Reshaping a nanobody against the ribosomal silencing factor RsfS

The starting design is a 124-residue nanobody that sits against a largely helical patch of RsfS from Acidobacteriota, using its framework as well as its three CDR loops. All structures here are computed, and every change in binding is a prediction about the modelled interface rather than a measurement.

Target sequence: MENVDLFVNTVINAAEDKKAENIEVLKVSDLTTIADFFVIMTGNSKVQNQAIADAIVEKAGKKGLFSVEGYDLAEWILLDYGSVIVHIFTPEKREFYDLESLWADAEKILKRDEN

Starting nanobody: QVQLQESGGGLVQAGESLRLSCAASGGISGIHKLGWFRQAPGKEREFVASIRYSDGSTYAMDFVKGRFTISRDNSKNTLYLQMNSLKPEDTAVYYCAALSPRNRDDPSGLVEYWGQGTQVTVSS

Folding the sequences together gives this model.
């Protein structure tokens, strides 16, 4: 079992503690060299998205965090941990960005509906 | 660079119909999503409807479902929003938007492109 799997679980647990919804993990390592996994989730407000991002960074640490994008507007927050990219959307931005269809060939490792 | 230009806005009475157009140019074959947003005075901009460029699948928000239809022409250069049974609450500036990769495989590489907007005013 790779350390990246433990890292993804840490991200998921932190996000769930802040009530992130519809958490989906896409394995993209066979499709791109950018990352091994995308972790995609939804918060129901900009403030909740910021809280989700903060919780992930607290639990997963700042070590290995290359960048944070979109935190202030918080309709789409990106946490770049290198091998794992975390995407935190409002519901409308998730529908418009539609990353799941863009990466439709990716293996879906985990999908958690709300709660 | 994708460039978007809306047209077709205007003043109409409640119950009437209006069709908005959005002409897209520059790199359009790389577009992932096209959509319509609107912003009423004093409100945040809100999503209305989208079309997936690759297969033409559409989505519309519940508040316009059954009244608004998003579509595109055969060349895929023009996005439409057919707005039927218009209500005063539909009064807003309507924006065309596109998502397109700036750089392939970059997770931050999807870029939003926006038109300048077209005013729709629905009087009672």
């Amino acid at each position: 079992m790779e350390n990246v799997d433990l890292f993804v679980n840490t991200v998921i647990n932190a996000a769930e503690d802040k009530k992130a919804e519809n958490i989906e993990v896409l394995k993209v390592s066979d499709l791109t060299t950018i990352a091994d996994f995308f972790v995609i989730m939804t918060g129901n407000s900009k403030v909740q998205n910021q809280a989700i991002a903060d919780a992930i960074v607290e639990k997963a640490g700042k070590k290995g965090l290359f960048s944070v994008e979109g935190y202030d507007l918080a309709e789409w927050i990106l946490l770049d941990y290198g091998s794992v990219i975390v995407h935190i959307f409002t519901p409308e931005k998730r529908e418009f960005y539609d990353l799941e269809s863009l990466w439709a060939d990716a293996e879906k490792i985990l999908k958690r509906d709300e709660n | 660079q994708v460039q978007l230009q809306e047209s077709g806005g205007g003043l109409v009475q409640a119950g009437e119909s209006l069709r908005l157009s959005c002409a897209a140019s520059g790199g359009i074959s790389g577009i992932h999503k096209l959509g319509w947003f609107r912003q009423a005075p004093g409100k945040e901009r809100e999503f209305v409807a989208s079309i997936r460029y690759s297969d033409g699948s559409t989505y519309a928000m519940d508040f316009v479902k059954g009244r608004f239809t998003i579509s595109r022409d055969n060349s895929k250069n023009t996005l439409y929003l057919q707005m039927n049974s218009l209500k005063p609450e539909d009064t807003a500036v309507y924006y065309c938007a596109a998502l397109s990769p700036r750089n392939r495989d970059d997770p931050s590489g999807l870029v939003e492109y926006w038109g300048q907007g077209t005013q729709v005013t629905v009087s009672s």

Numbering runs sequentially along each chain, not by an antibody scheme. The target's Phe96 lies among the nanobody's Lys33, Phe37, Ser50, Ala97 and Leu99, while the target's Asp98 forms salt bridges with the nanobody's Lys33 and Arg52. Each step makes substitutions in the nanobody and is compared with the parent sequence, the best design up to that point.

What happens when lysine 33 goes to valine and leucine 99 to phenylalanine? Besides its salt bridge, Lys33 in CDR1 hydrogen-bonds to the target's backbone at Glu95 and Phe96, and Leu99 in CDR3 rests on the target's Phe96 and Tyr97. The variant is a far poorer predicted binder, with no reliable placement on the target. Valine cannot supply lysine's charge or side-chain hydrogen bonds, and phenylalanine may crowd the target's rings.

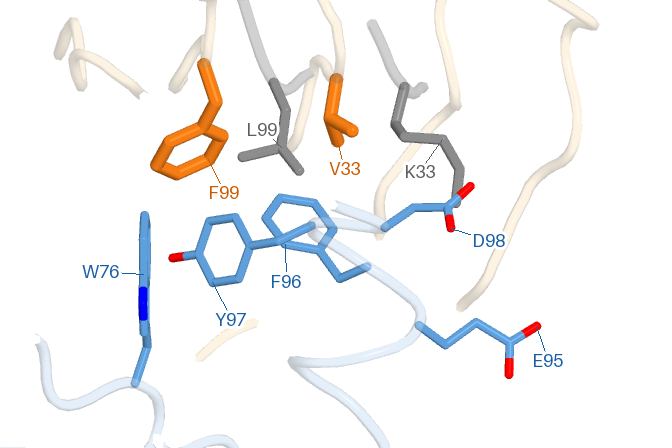
Lysine 33 to valine and leucine 99 to phenylalanine, with old side chains in gray, new ones in orange and the target's Glu95, Phe96, Tyr97 and Asp98 in blue. Each close-up shows one of several predicted models, with close polar atoms joined by dashes; the text counts only contacts that most of the models share.

How about histidine 32 to leucine, with leucine 99 to tyrosine? His32 in CDR1 hydrogen-bonds to the target's backbone at Tyr97 and Asp98, and Leu99 again gives up its place against the target's rings. This too is a much poorer predicted binder, and its pose is uncertain. Leucine lacks histidine's polar nitrogens, and tyrosine may be too bulky, though the two effects cannot be separated.

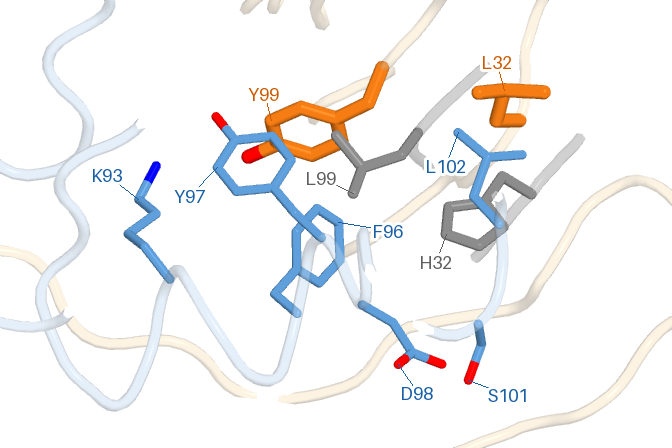
Histidine 32 to leucine and leucine 99 to tyrosine, near the target's Phe96, Tyr97, Asp98 and Leu102.

What about leucine 99 to valine and valine 111 to isoleucine? Of these CDR3 residues, only Leu99 steadily touches the target, at Phe96 and Tyr97. The result is a better predicted binder and becomes the parent sequence. Val99 keeps both contacts, Ile111 makes none, and the framework's Phe47 now reaches the target's Phe96. A smaller side chain may let that ring settle in, although Ile111 could be helping indirectly.

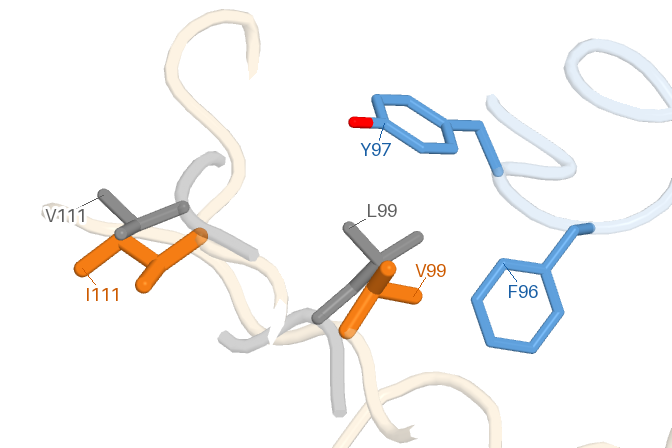
Leucine 99 to valine and valine 111 to isoleucine, with the target's Phe96 and Tyr97.

How does CDR3 take serine 100 to aspartate, aspartate 106 to serine and glycine 109 to arginine? Only Asp106 has a steady contact, with the target's Ile34. Together they give a better predicted binder, and all are carried forward. Arg109 forms a salt bridge with the target's Glu69 and lies along its Trp76 and Leu78, while Ser106 just grazes Ile34 and Asp100 stays clear. Arginine's long stem and charged tip plausibly suit these greasy and acidic strand residues, but it is not tested alone.

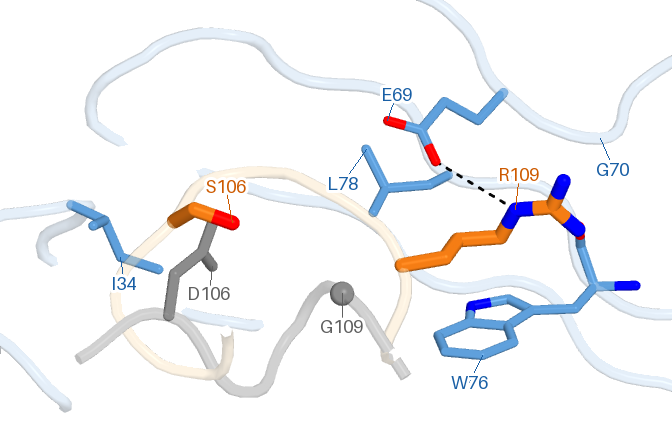
Glycine 109 to arginine and aspartate 106 to serine, with the target's Ile34, Glu69, Trp76 and Leu78.

What follows from serine 108 to alanine and arginine 109 back to glycine? Both old residues bond to the target's Glu69, Ser108 through a hydrogen bond. A far poorer predicted binder emerges. Ala108 only brushes the target's Trp76 and Leu78, and Gly109 has no lasting contact, so losing the hold on Glu69 is the likely cause.

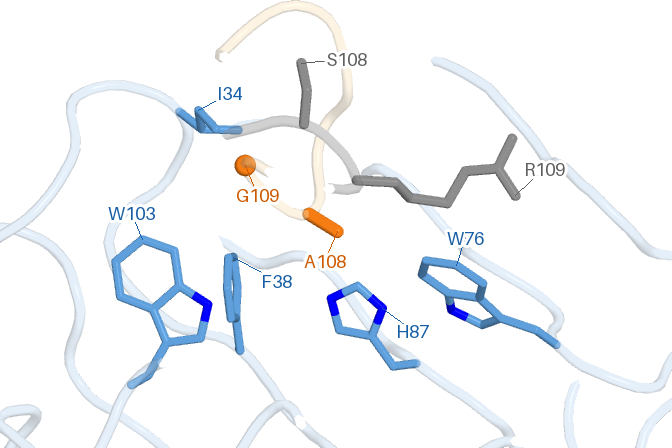
Arginine 109 to glycine and serine 108 to alanine, the parent overlaid on the new pose, with the target's Ile34, Phe38, Trp76 and Trp103.

What do glycine 35 to tyrosine and serine 108 to glycine do? Gly35 in CDR1 sits at the edge of the target's Phe96, and Ser108 bonds to its Glu69. The variant is a much poorer predicted binder and finds no dependable pose. Tyrosine probably fills space that Phe96 needs, while glycine removes the serine hydroxyl.

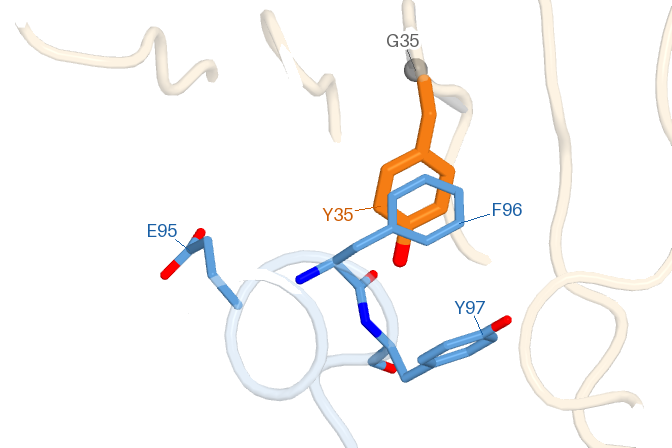
Glycine 35 to tyrosine, overlaid on the parent's pose, beside the target's Glu95, Phe96 and Tyr97.

And serine 108 to asparagine with arginine 109 to methionine? These again replace the residues holding the target's Glu69. This one is a poorer predicted binder, so the parent sequence stays. Asn108 keeps a hydrogen bond to Glu69, but Met109 turns toward the target's Phe38, Leu99 and Trp103. That new packing apparently does not make up for the lost salt bridge and strand contacts.

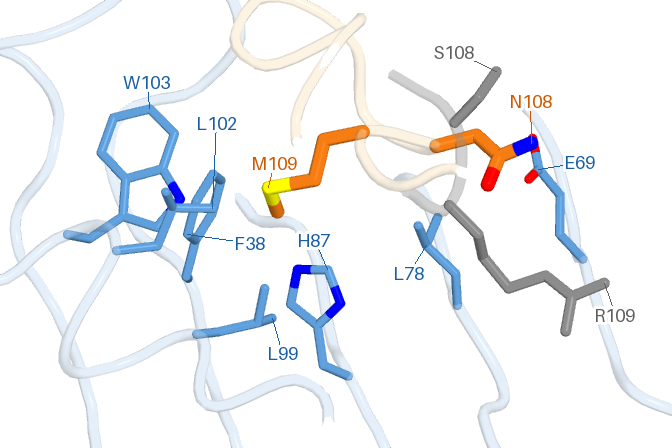
Arginine 109 to methionine and serine 108 to asparagine, the parent overlaid on the new pose, with the target's Phe38, Glu69, Leu99 and Trp103.

Where do asparagine 103 to proline and aspartate 105 to tyrosine lead? In CDR3, Asn103 has no steady partner and Asp105 hydrogen-bonds to the target's Thr32. The pair makes a better predicted binder and is the new parent sequence. Tyr105 nestles among the target's Ile34, Phe38, Leu99, Leu102 and Trp103, a hydrophobic hollow that should suit a ring better than a carboxylate. Pro103 hardly touches the target but may stiffen the loop. The nanobody's Ser106 now bonds to the target's Glu69, and Arg109 no longer makes steady contacts.

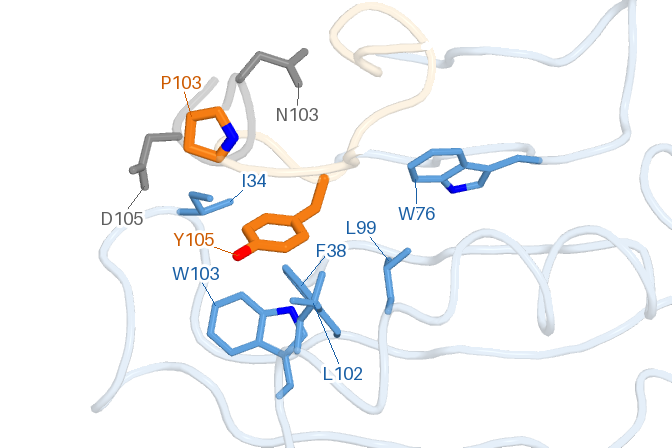
Aspartate 105 to tyrosine and asparagine 103 to proline, the parent overlaid on the new pose, with the target's Ile34, Phe38, Leu99, Leu102 and Trp103.

What comes of serine 50 to lysine, tyrosine 105 to glycine and serine 108 to glycine? Ser50 in CDR2 lies against the target's Phe96, Tyr105 fills the hollow and Ser108 holds the target's Glu69. The outcome is a far poorer predicted binder whose position cannot be trusted. The glycines strip away interacting side chains and lysine puts a long, charged one by Phe96, so any of them could be responsible.

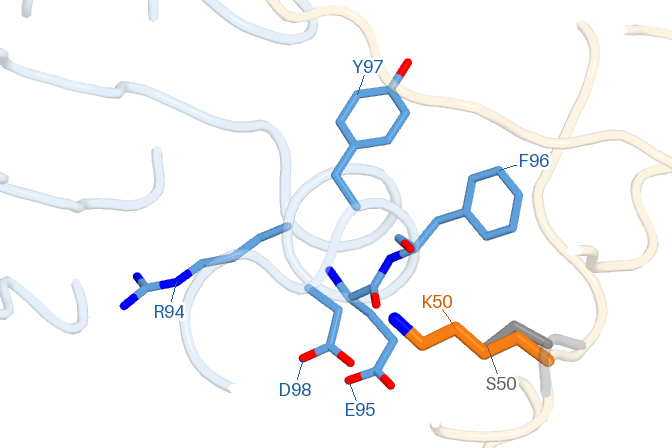
Serine 50 to lysine, overlaid on the parent's pose, near the target's Glu95, Phe96 and Tyr97.

How do serine 106 to threonine and glutamate 112 to histidine fare? Ser106 bonds to the target's Glu69, and Glu112, late in CDR3, now only skims its Tyr97. They yield a poorer predicted binder. Yet Thr106 keeps the bond and adds contact with the target's Leu78, and His112 both bonds to and leans on Tyr97. These contacts do not explain the drop, though the nanobody's Ala97 slipping off the target's Phe96 hints at a shifted fit.

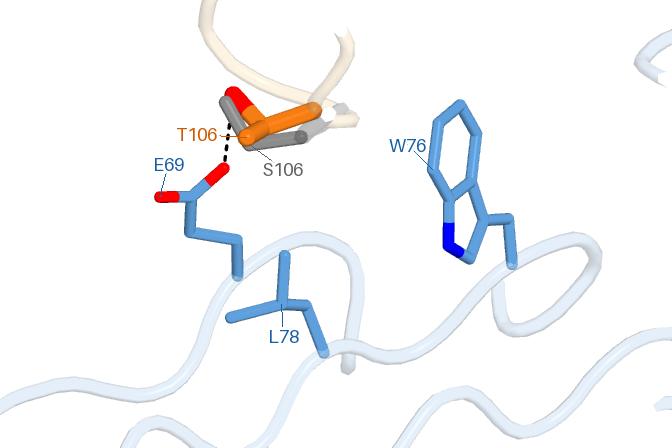
Serine 106 to threonine, with the target's Glu69, Trp76 and Leu78.

What is the effect of proline 103 to isoleucine, tyrosine 105 to serine and serine 108 to glycine? Pro103 grazes the target's Ile34, Tyr105 occupies the hollow and Ser108 bonds to the target's Glu69. This is a much poorer predicted binder. Ile103 and Ser105 make no steady contact, and Gly108 only brushes the target's Leu78. Emptying the hollow and releasing Glu69 probably both cost something.

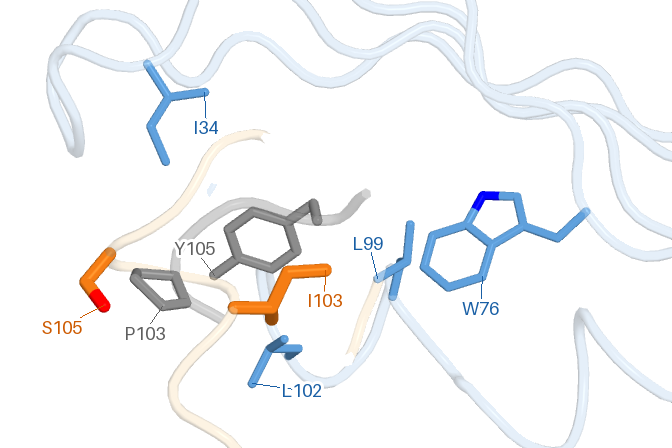
Tyrosine 105 to serine and proline 103 to isoleucine, the parent overlaid on the new pose, with the target's Ile34, Trp76, Leu99 and Leu102.

What if serine 50 goes to glutamate and arginine 52 to tryptophan? In CDR2, Ser50 touches the target's Phe96, while Arg52 pairs with its Asp98 and hydrogen-bonds to its Ser101. The step produces a far poorer predicted binder with no settled pose. Trading a positive charge for a negative one near the target's acidic Glu95 and Asp98 is a likely reason.

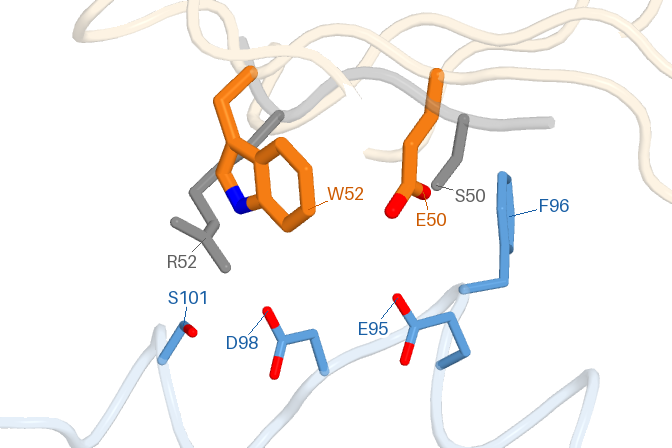
Arginine 52 to tryptophan and serine 50 to glutamate, with the target's Glu95, Phe96, Asp98 and Ser101.

What about tyrosine 53 to tryptophan in CDR2, with arginine 102 to glutamate and isoleucine 111 to tyrosine in CDR3? Only Arg102 has a steady contact, against the target's Leu102. The variant is a much poorer predicted binder. None of the new residues engages the target, and Tyr105 loses touch with the target's Trp103. Glutamate may be unwelcome near this acidic surface, but the contacts only partly explain so large a fall.

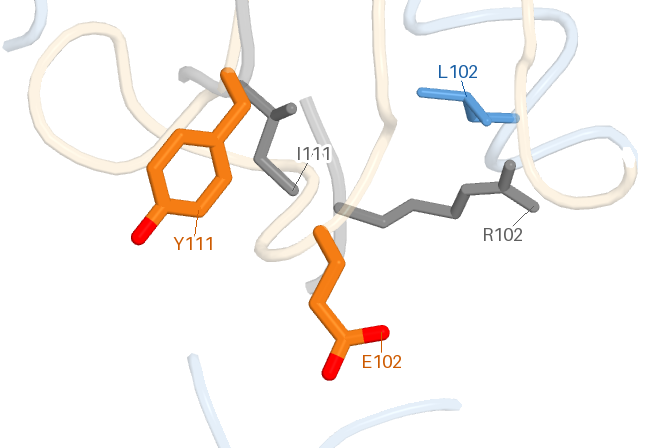
Arginine 102 to glutamate and isoleucine 111 to tyrosine, with the target's Leu102.

How does the design respond to histidine 32 to lysine and proline 107 to asparagine? His32 bonds to the target's backbone, and Pro107 in CDR3 rests on its Glu69, Trp76 and Leu78. A far poorer predicted binder results, again without a credible pose. Lysine may not reproduce histidine's bonding geometry, and asparagine lacks proline's rigid, nonpolar ring.

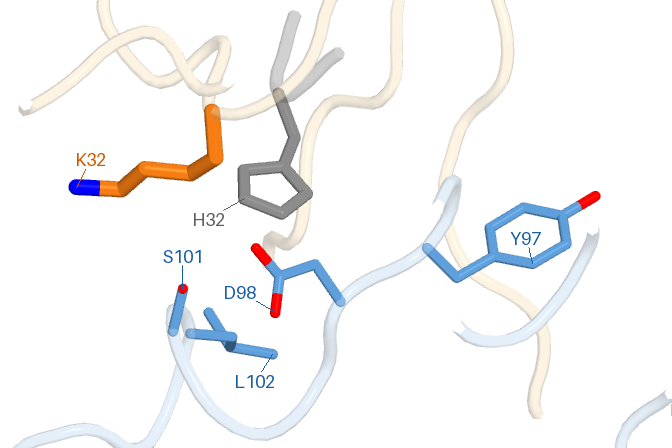
Histidine 32 to lysine, beside the target's Tyr97, Asp98, Ser101 and Leu102.

What happens with glycine 35 to isoleucine, arginine 102 to asparagine and tyrosine 105 to asparagine? Gly35 borders the target's Phe96, Arg102 touches its Leu102 and Tyr105 sits in the hollow. This is a much poorer predicted binder, and no convincing complex forms. Bulk at position 35 and a small polar residue at 105 are both plausible causes.

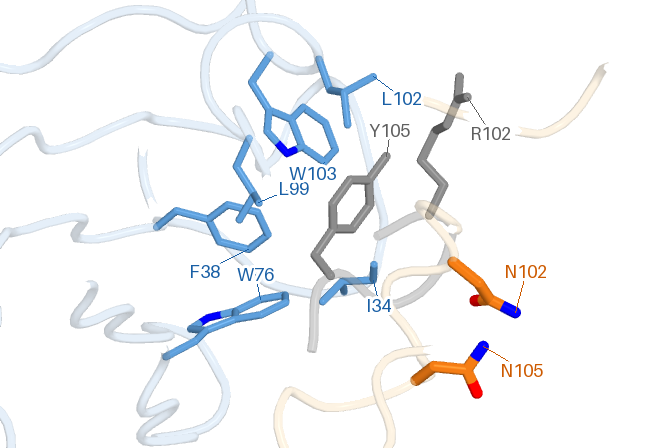
Tyrosine 105 and arginine 102 to asparagine, overlaid on the parent's pose, with the target's Ile34, Phe38, Leu102 and Trp103.

And proline 101 to valine, arginine 102 to leucine and arginine 104 to serine? In CDR3, Pro101 lies on the target's Leu99 and Leu102, Arg102 on its Leu102, and Arg104 just reaches its Ile34. The set gives a poorer predicted binder. Val101 keeps only the contact with the target's Leu102, the new leucine makes none, and Ser104 hardly touches. The unchanged Tyr105 loses much of its packing, which suggests that this stretch helps aim it.

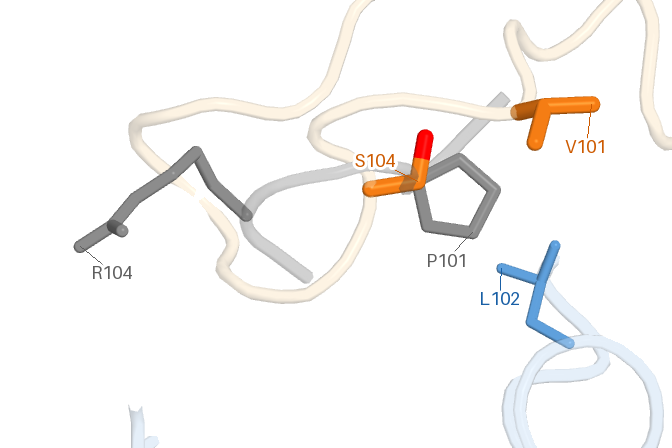
Proline 101 to valine and arginine 104 to serine, the parent overlaid on the new pose, with the target's Leu102.

The best design is therefore the one from the step that introduced Pro103 and Tyr105. It also carries Val99, Asp100, Ser106, Arg109 and Ile111, and is a far better predicted binder than the start, with a confidently modelled interface.

Final nanobody: QVQLQESGGGLVQAGESLRLSCAASGGISGIHKLGWFRQAPGKEREFVASIRYSDGSTYAMDFVKGRFTISRDNSKNTLYLQMNSLKPEDTAVYYCAAVDPRPRYSPSRLIEYWGQGTQVTVSS

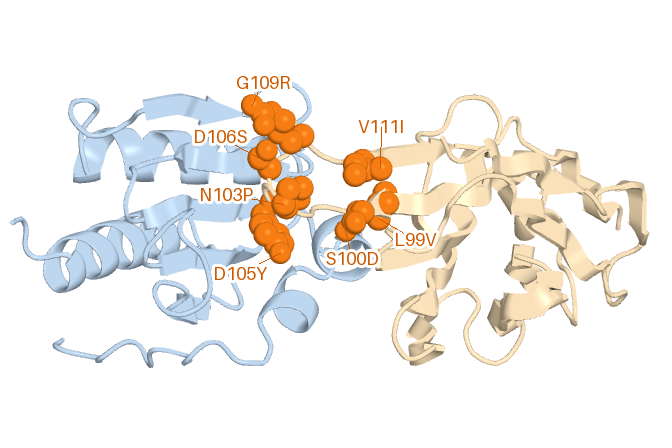
The final complex, with the target pale blue, the nanobody pale orange and side chains that differ from the start as orange spheres.

The predictions favor a binder that makes room for the target's Phe96, with glycine at nanobody position 35, serine at 50 and a compact hydrophobic residue at 99. They favor keeping His32 and Lys33 for the target's backbone, and Lys33 and Arg52 for its Asp98. In CDR3 they favor an aromatic ring at 105 for the hollow by the target's Phe38 and Trp103, prolines at 101 and 107 against nonpolar side chains, and serines at 106 and 108 to hydrogen-bond with the target's Glu69. Since substitutions always came in groups, each preference is an inference. The changes to avoid appear to be added bulk or charge around the target's Phe96, lost positive charge near its Asp98, a small residue at 105, and loss of the hydrogen bond from 108.